A lone tryptophan in a loop marks one edge of the binding site, which otherwise lies mostly along a leucine-rich helix. The target is a cyclic di-GMP receptor with an atypical PilZ domain, from Xanthomonadaceae.

Target sequence: MTPEQARHALFGEILTLEETRAARFLPGALLPAAVQDACAQGEALLRALAVIDDGAARSDEQDPQGEPALLRMEAKLDVLTLLVAELAAAQERGDPRQPLVWSARGVELVVSDPPAAGQQGLLRMRASDWLPTRLLLPAQVLAVQAESAGTRVWLAFVQLSPALQSALERHVFRIHRREVAQLRRER

Starting minibinder, 69 residues: SIYERAERAVRDFLRRERGSGGVSRSRLYRRAKREMEPIYEEVKGDPERLQEFVDAYAEVVLEVIRERQ

Every structure and every change in binding described here is computed, not measured.

The binder's three helices lie against the target helix from Met73 to Ala89, and its C-terminal end reaches target Trp130. Each variant is made from the incumbent, the best binder so far, and compared with it.

Change: serine 24 to alanine, arginine 27 to glutamate, tyrosine 29 to phenylalanine and leucine 62 to methionine. Predicted hold on the target: far tighter. Met62 reaches target Leu131 and Pro132, while Phe29 keeps the tyrosine's packing against target Thr81 and Leu82. Ala24 grazes target Asp37, which now hydrogen-bonds to the binder backbone at Arg25 and Ser26; Glu27 makes no lasting contact. The credit cannot be divided, and all four mutations enter the incumbent.

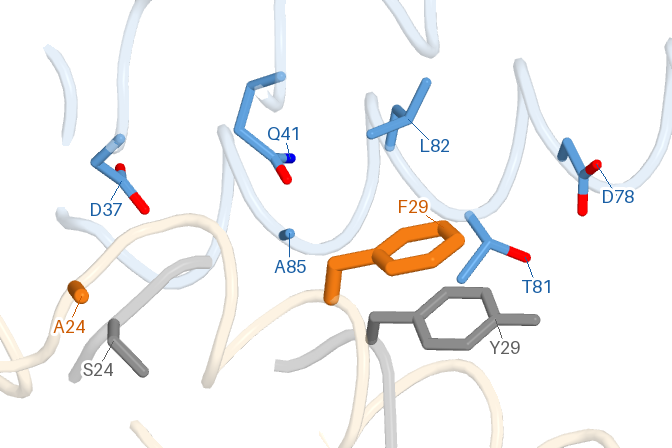
Tyrosine 29 to phenylalanine and serine 24 to alanine, with old side chains gray, new ones orange, and target residues including Asp37, Thr81 and Leu82 blue. These views use one predicted model apiece and draw its polar contacts as dashes; only those that persist from model to model count as bonds in the text.

Consider arginine 25 to tyrosine, serine 26 to tyrosine, proline 47 to leucine and methionine 62 to isoleucine, which together are predicted to worsen binding greatly. No reliable pose emerges. Arg25 and Ser26 normally engage target Asp37, and adjacent aromatic rings may crowd that spot, though the other mutations could also be responsible.

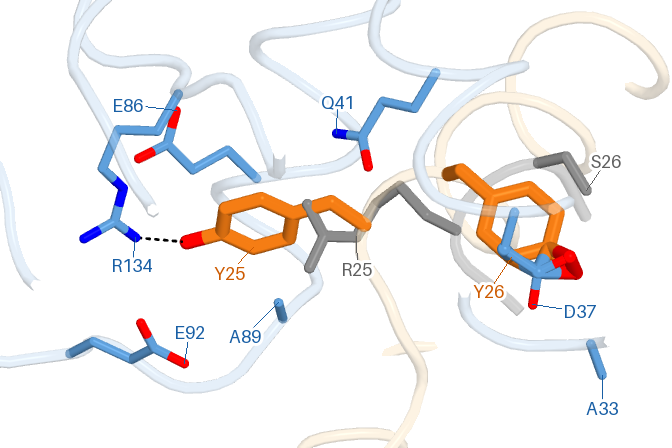
Arginine 25 and serine 26 to tyrosine, near target Asp37, Gln41 and Glu86.

The modelled interface after glutamate 17 to tyrosine and phenylalanine 29 to tyrosine is less stable. Position 17 still only brushes target Ala88, and ring 29 still rests on target Thr81 and Leu82. The salt bridge from binder Lys33 to target Asp78 disappears, which may contribute.

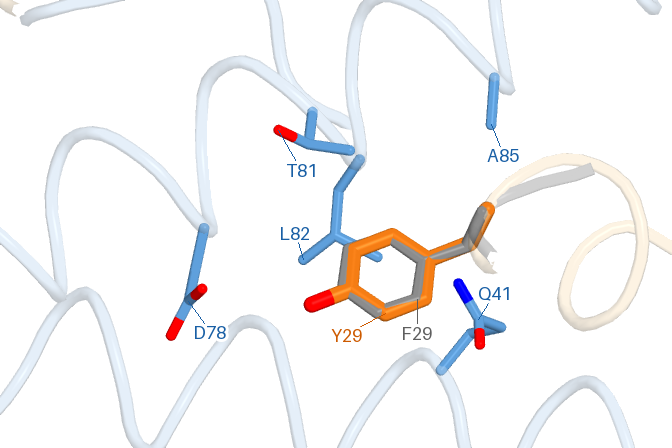
Phenylalanine 29 to tyrosine, near target Asp78, Thr81 and Leu82.

With alanine 24 to serine and alanine 32 to glutamate in place, predicted binding is weaker than for the incumbent. Ser24 grazes target Asp37 as the alanine does. Glu32 presses against target Thr81 and Val84, which Ala32 hardly reaches, and a larger, charged group probably sits poorly beside that valine.

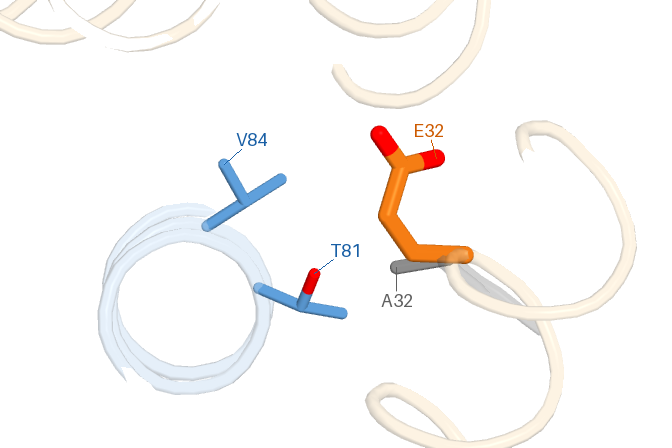
Alanine 32 to glutamate, beside target Thr81 and Val84.

Predicted affinity (leucine 14 to glutamate, arginine 25 to lysine): a steep decline from the incumbent. Glu14 gives up the leucine's hydrophobic packing against target Leu87 and Ala88. Lys25 loses the backbone hydrogen bond to target Asp37 and brings its positive charge close to target Arg134. Either could be costly.

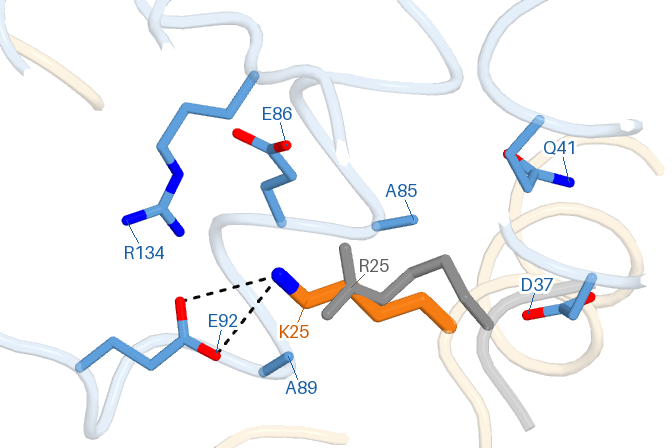
Arginine 25 to lysine, with target Asp37, Ala89 and Arg134.

The alanine 32 to asparagine variant is set against the incumbent, and its computed binding is far inferior. It cannot be placed on the target with confidence, so its contacts are unknown. This single mutation suggests that the space facing target Thr81 and Val84 does not accept a larger, polar side chain.

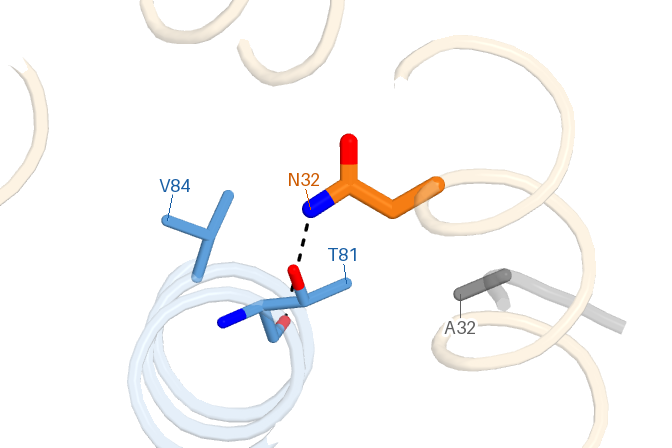
Alanine 32 to asparagine, with target Thr81 and Val84.

Change: tyrosine 40 to leucine and alanine 58 to proline. Expected hold on the target: much looser. Tyr40 hydrogen-bonds to target Glu74 and lies against Leu77, whereas Leu40 has no hydroxyl and only skims Leu77. Pro58 still meets target Leu80, but proline lacks a backbone amide hydrogen and may strain the binder's third helix.

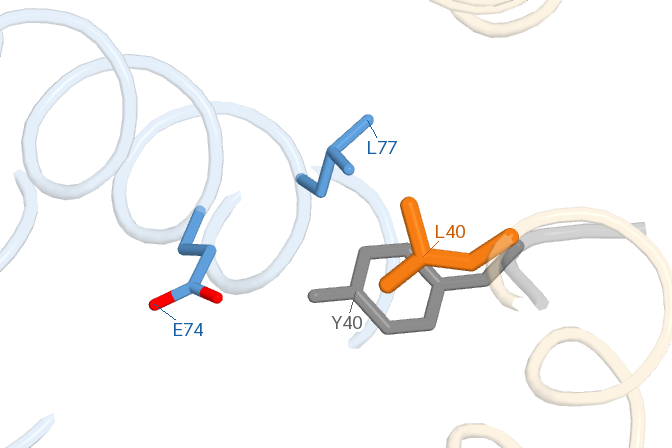
Tyrosine 40 to leucine, beside target Glu74 and Leu77.

Consider isoleucine 39 to valine, which is predicted to improve binding. Neither side chain makes lasting contact with the target, so the contacts do not explain the gain. An indirect effect through the binder's second helix is possible. Val39 joins the incumbent.

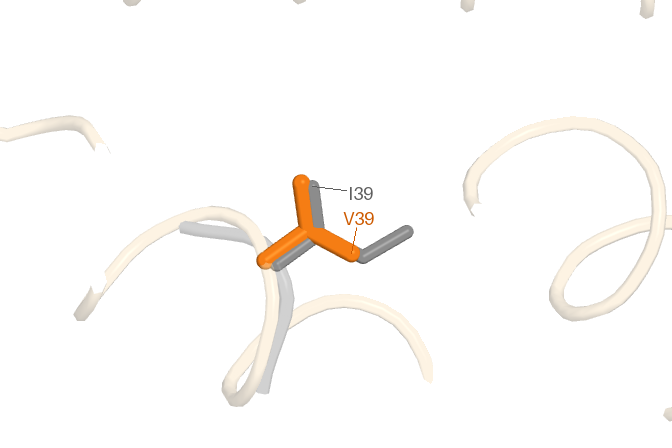
Isoleucine 39 to valine, with no target residue near enough to draw.

The interface after alanine 32 to valine is predicted to be less stable. Val32 packs against target Thr81, Val84 and Ala85, but binder Phe13 leaves target Ala88 and binder Lys33 loses its salt bridge to target Asp78. Even nonpolar bulk here seems to disturb neighbouring contacts, which points to size as a constraint.

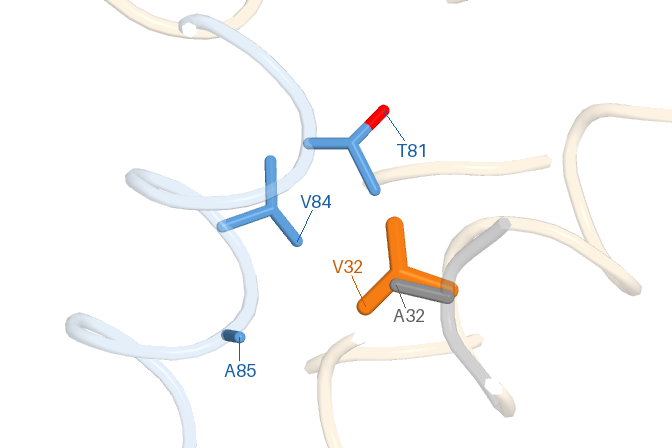
Alanine 32 to valine, against target Thr81, Val84 and Ala85.

With phenylalanine 13 to serine, serine 26 to alanine, leucine 50 to valine and arginine 68 to glutamate in place, modelled binding is far weaker. Ser13 cannot cover target Val84 and Ala88 as the ring does, Ala26 lets go of target Asp37, and Glu68 loses the hydrogen bond to the backbone of target Leu87. Val50 keeps target Met73 and adds Leu70, apparently too little to compensate.

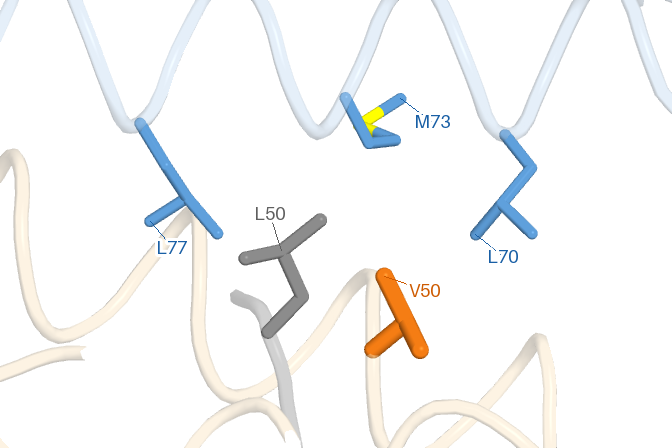
Leucine 50 to valine, near target Leu70, Met73 and Leu77.

Predicted affinity (glutamate 4 to alanine, alanine 32 to valine): a large decline from the incumbent. Val32 again presses on target Thr81, Val84 and Ala85, and now binder Phe13 and Leu28 both leave target Ala88. The drop exceeds that for Val32 alone, implicating Ala4, presumably indirectly, since position 4 has no stable target contact before or after.

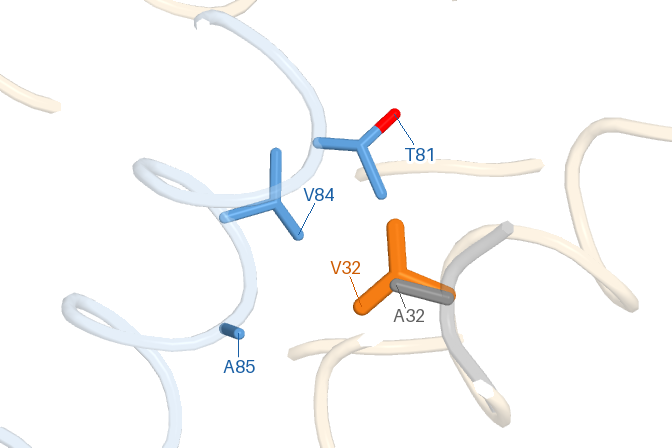
Alanine 32 to valine, with target Thr81, Val84 and Ala85.

The variant with valine 23 to leucine and valine 61 to threonine is set against the incumbent, and its computed binding is about the same. Loop position 23 stays off the interface. Thr61 keeps target Leu83 and trades Leu80 for Val84, perhaps tolerated because threonine has nearly the shape of valine. Neither mutation is retained from this variant.

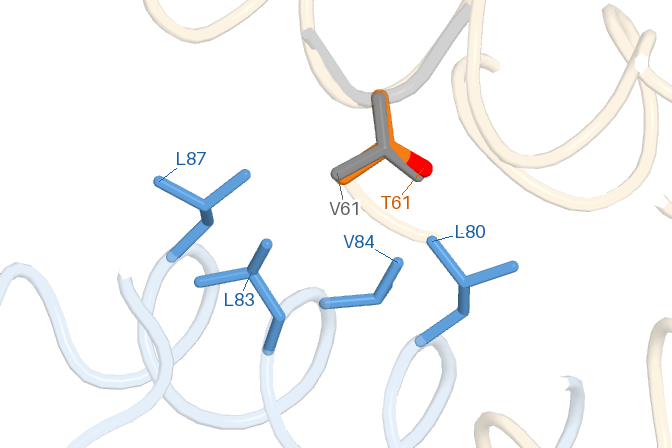
Valine 61 to threonine, among target Leu80, Leu83, Val84 and Leu87.

Change: arginine 18 to tyrosine. Predicted hold on the target: neither appreciably tighter nor looser. Unlike the arginine, this loop tyrosine reaches target Leu87, Ala88 and Ala90, though only lightly. Binder Gly19 gains a backbone hydrogen bond to target Ala88, while binder Arg68 stops packing against target Leu87. These shifts may cancel, and the incumbent stands.

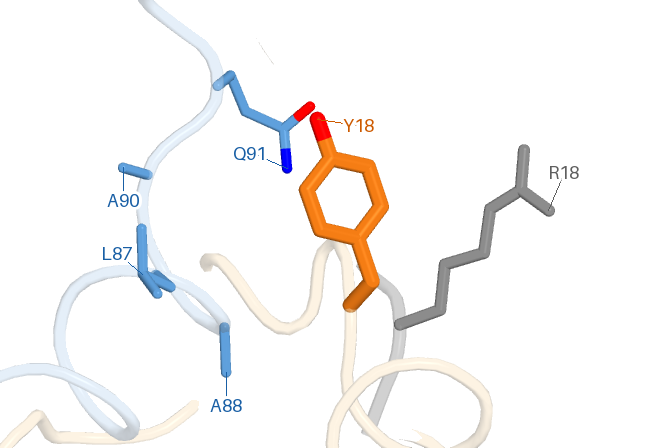
Arginine 18 to tyrosine, near target Leu87, Ala88, Ala90 and Gln91.

Consider glutamate 17 to tyrosine alone, which is expected to worsen binding sharply. Both side chains merely brush target Ala88. Binder Gly19 and Ser20 gain backbone hydrogen bonds to that alanine, but binder Met62 leaves target Leu131 and Pro132, and binder Ile65 leaves target Leu83. The binder appears to shift at its third helix's expense. Tyr17 could thus also account for the earlier decline alongside Tyr29.

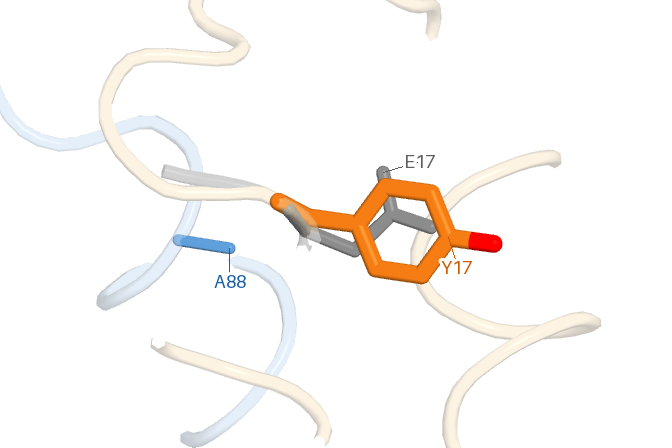
Glutamate 17 to tyrosine near target Ala88, with the old binder laid onto the new pose.

The modelled interface after valine 61 to threonine and arginine 68 to glutamine is more stable. Thr61 again trades target Leu80 for Val84, and Gln68 only grazes target Leu87, giving up the arginine's hydrogen bond. Binder Val10 and Leu14 close onto target Val84, but they also do so in the earlier, neutral Thr61 variant, so the contacts leave the gain unclear. Both mutations pass into the incumbent.

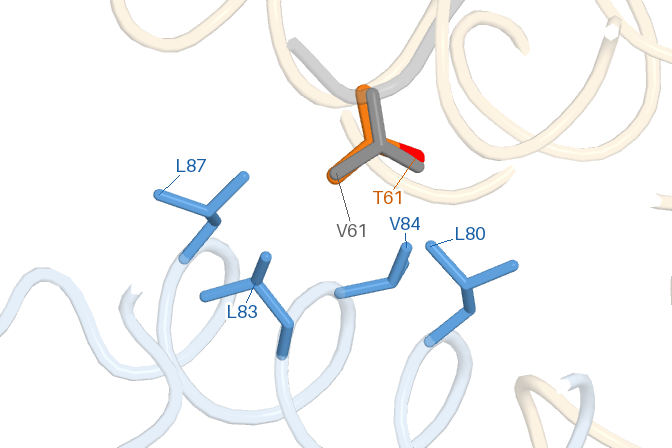
Valine 61 to threonine, facing target Leu80, Leu83, Val84 and Leu87.

With valine 10 to alanine, glutamate 17 to arginine, leucine 50 to lysine and glutamine 51 to arginine in place, predicted binding is far weaker than for the incumbent. There is no dependable pose to inspect. In the incumbent, Val10 meets target Val84, and Leu50 and Gln51 meet target Met73. Trimming the first contact and putting positive charges at the second are both plausible causes.

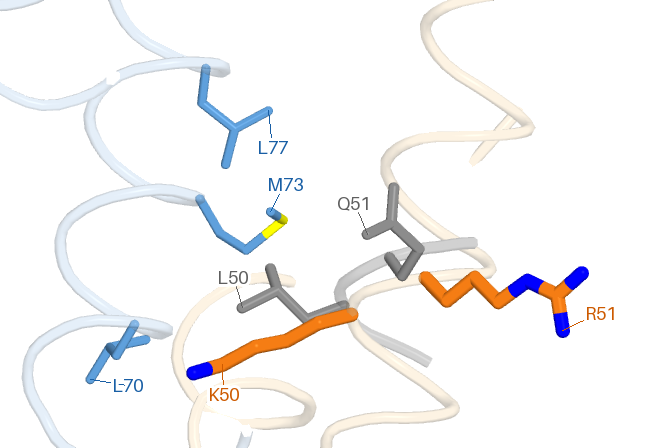
Leucine 50 to lysine and glutamine 51 to arginine near target Leu70, Met73 and Leu77, with the variant laid onto the earlier design's pose.

Predicted affinity (methionine 36 to leucine): no clear departure from the incumbent. The side chain moves from target Leu77 to Thr81, and binder Val10 slips off target Val84. One nonpolar residue seems to serve about as well as the other, and Met36 stays.

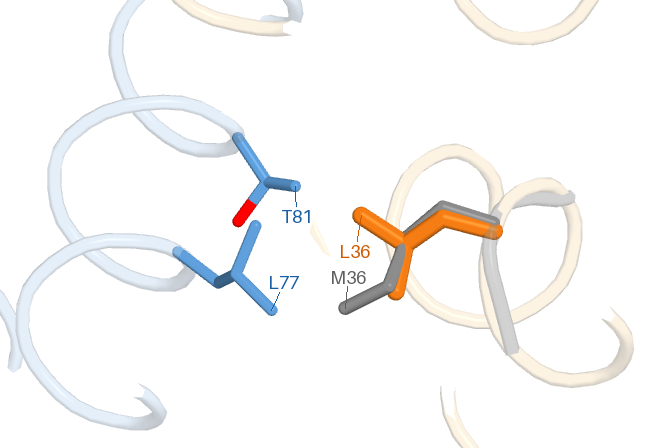
Methionine 36 to leucine, beside target Leu77 and Thr81.

The best design overall carries Ala24, Glu27, Phe29, Val39, Thr61, Met62 and Gln68. Its interface is confidently modelled, and its predicted binding is far better than that of the starting design.

Final sequence: SIYERAERAVRDFLRRERGSGGVARSELFRRAKREMEPVYEEVKGDPERLQEFVDAYAEVTMEVIREQQ

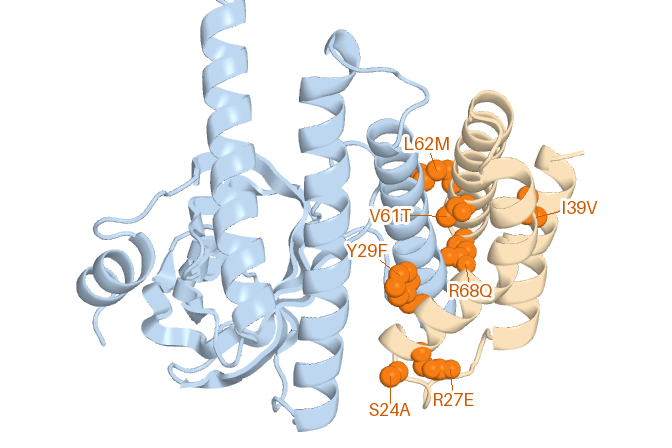
The final complex, with the target pale blue, the binder pale orange and side chains that differ from the start as orange spheres.

The predictions favor a largely nonpolar binder face along the target helix. Binder Val10, Phe13, Leu14 and Leu28 cover the target from Val84 to Ala89, and binder Phe29 covers target Thr81 and Leu82. Binder Leu50, Phe53, Val54, Tyr57 and Ile65 follow the helix from target Met73 to Leu87, while binder Met62 extends to target Leu131 and Pro132. Polar contacts border this face: binder Arg25 and Ser26 with target Asp37, binder Lys33 with target Asp78, and binder Tyr40 with target Glu74. Most of these roles are inferred from contacts and combined mutations.

Single mutations in the binder favor a small alanine at 32, valine over isoleucine at 39 and glutamate over tyrosine at 17, with some latitude at 18 and 36. Threonine at 61 is favored together with glutamine at 68. The predictions argue against added bulk at 32 and, less directly, against polar replacements at 13 and 14, proline within the third helix, positive charges beside target Met73, and changes that release target Asp37.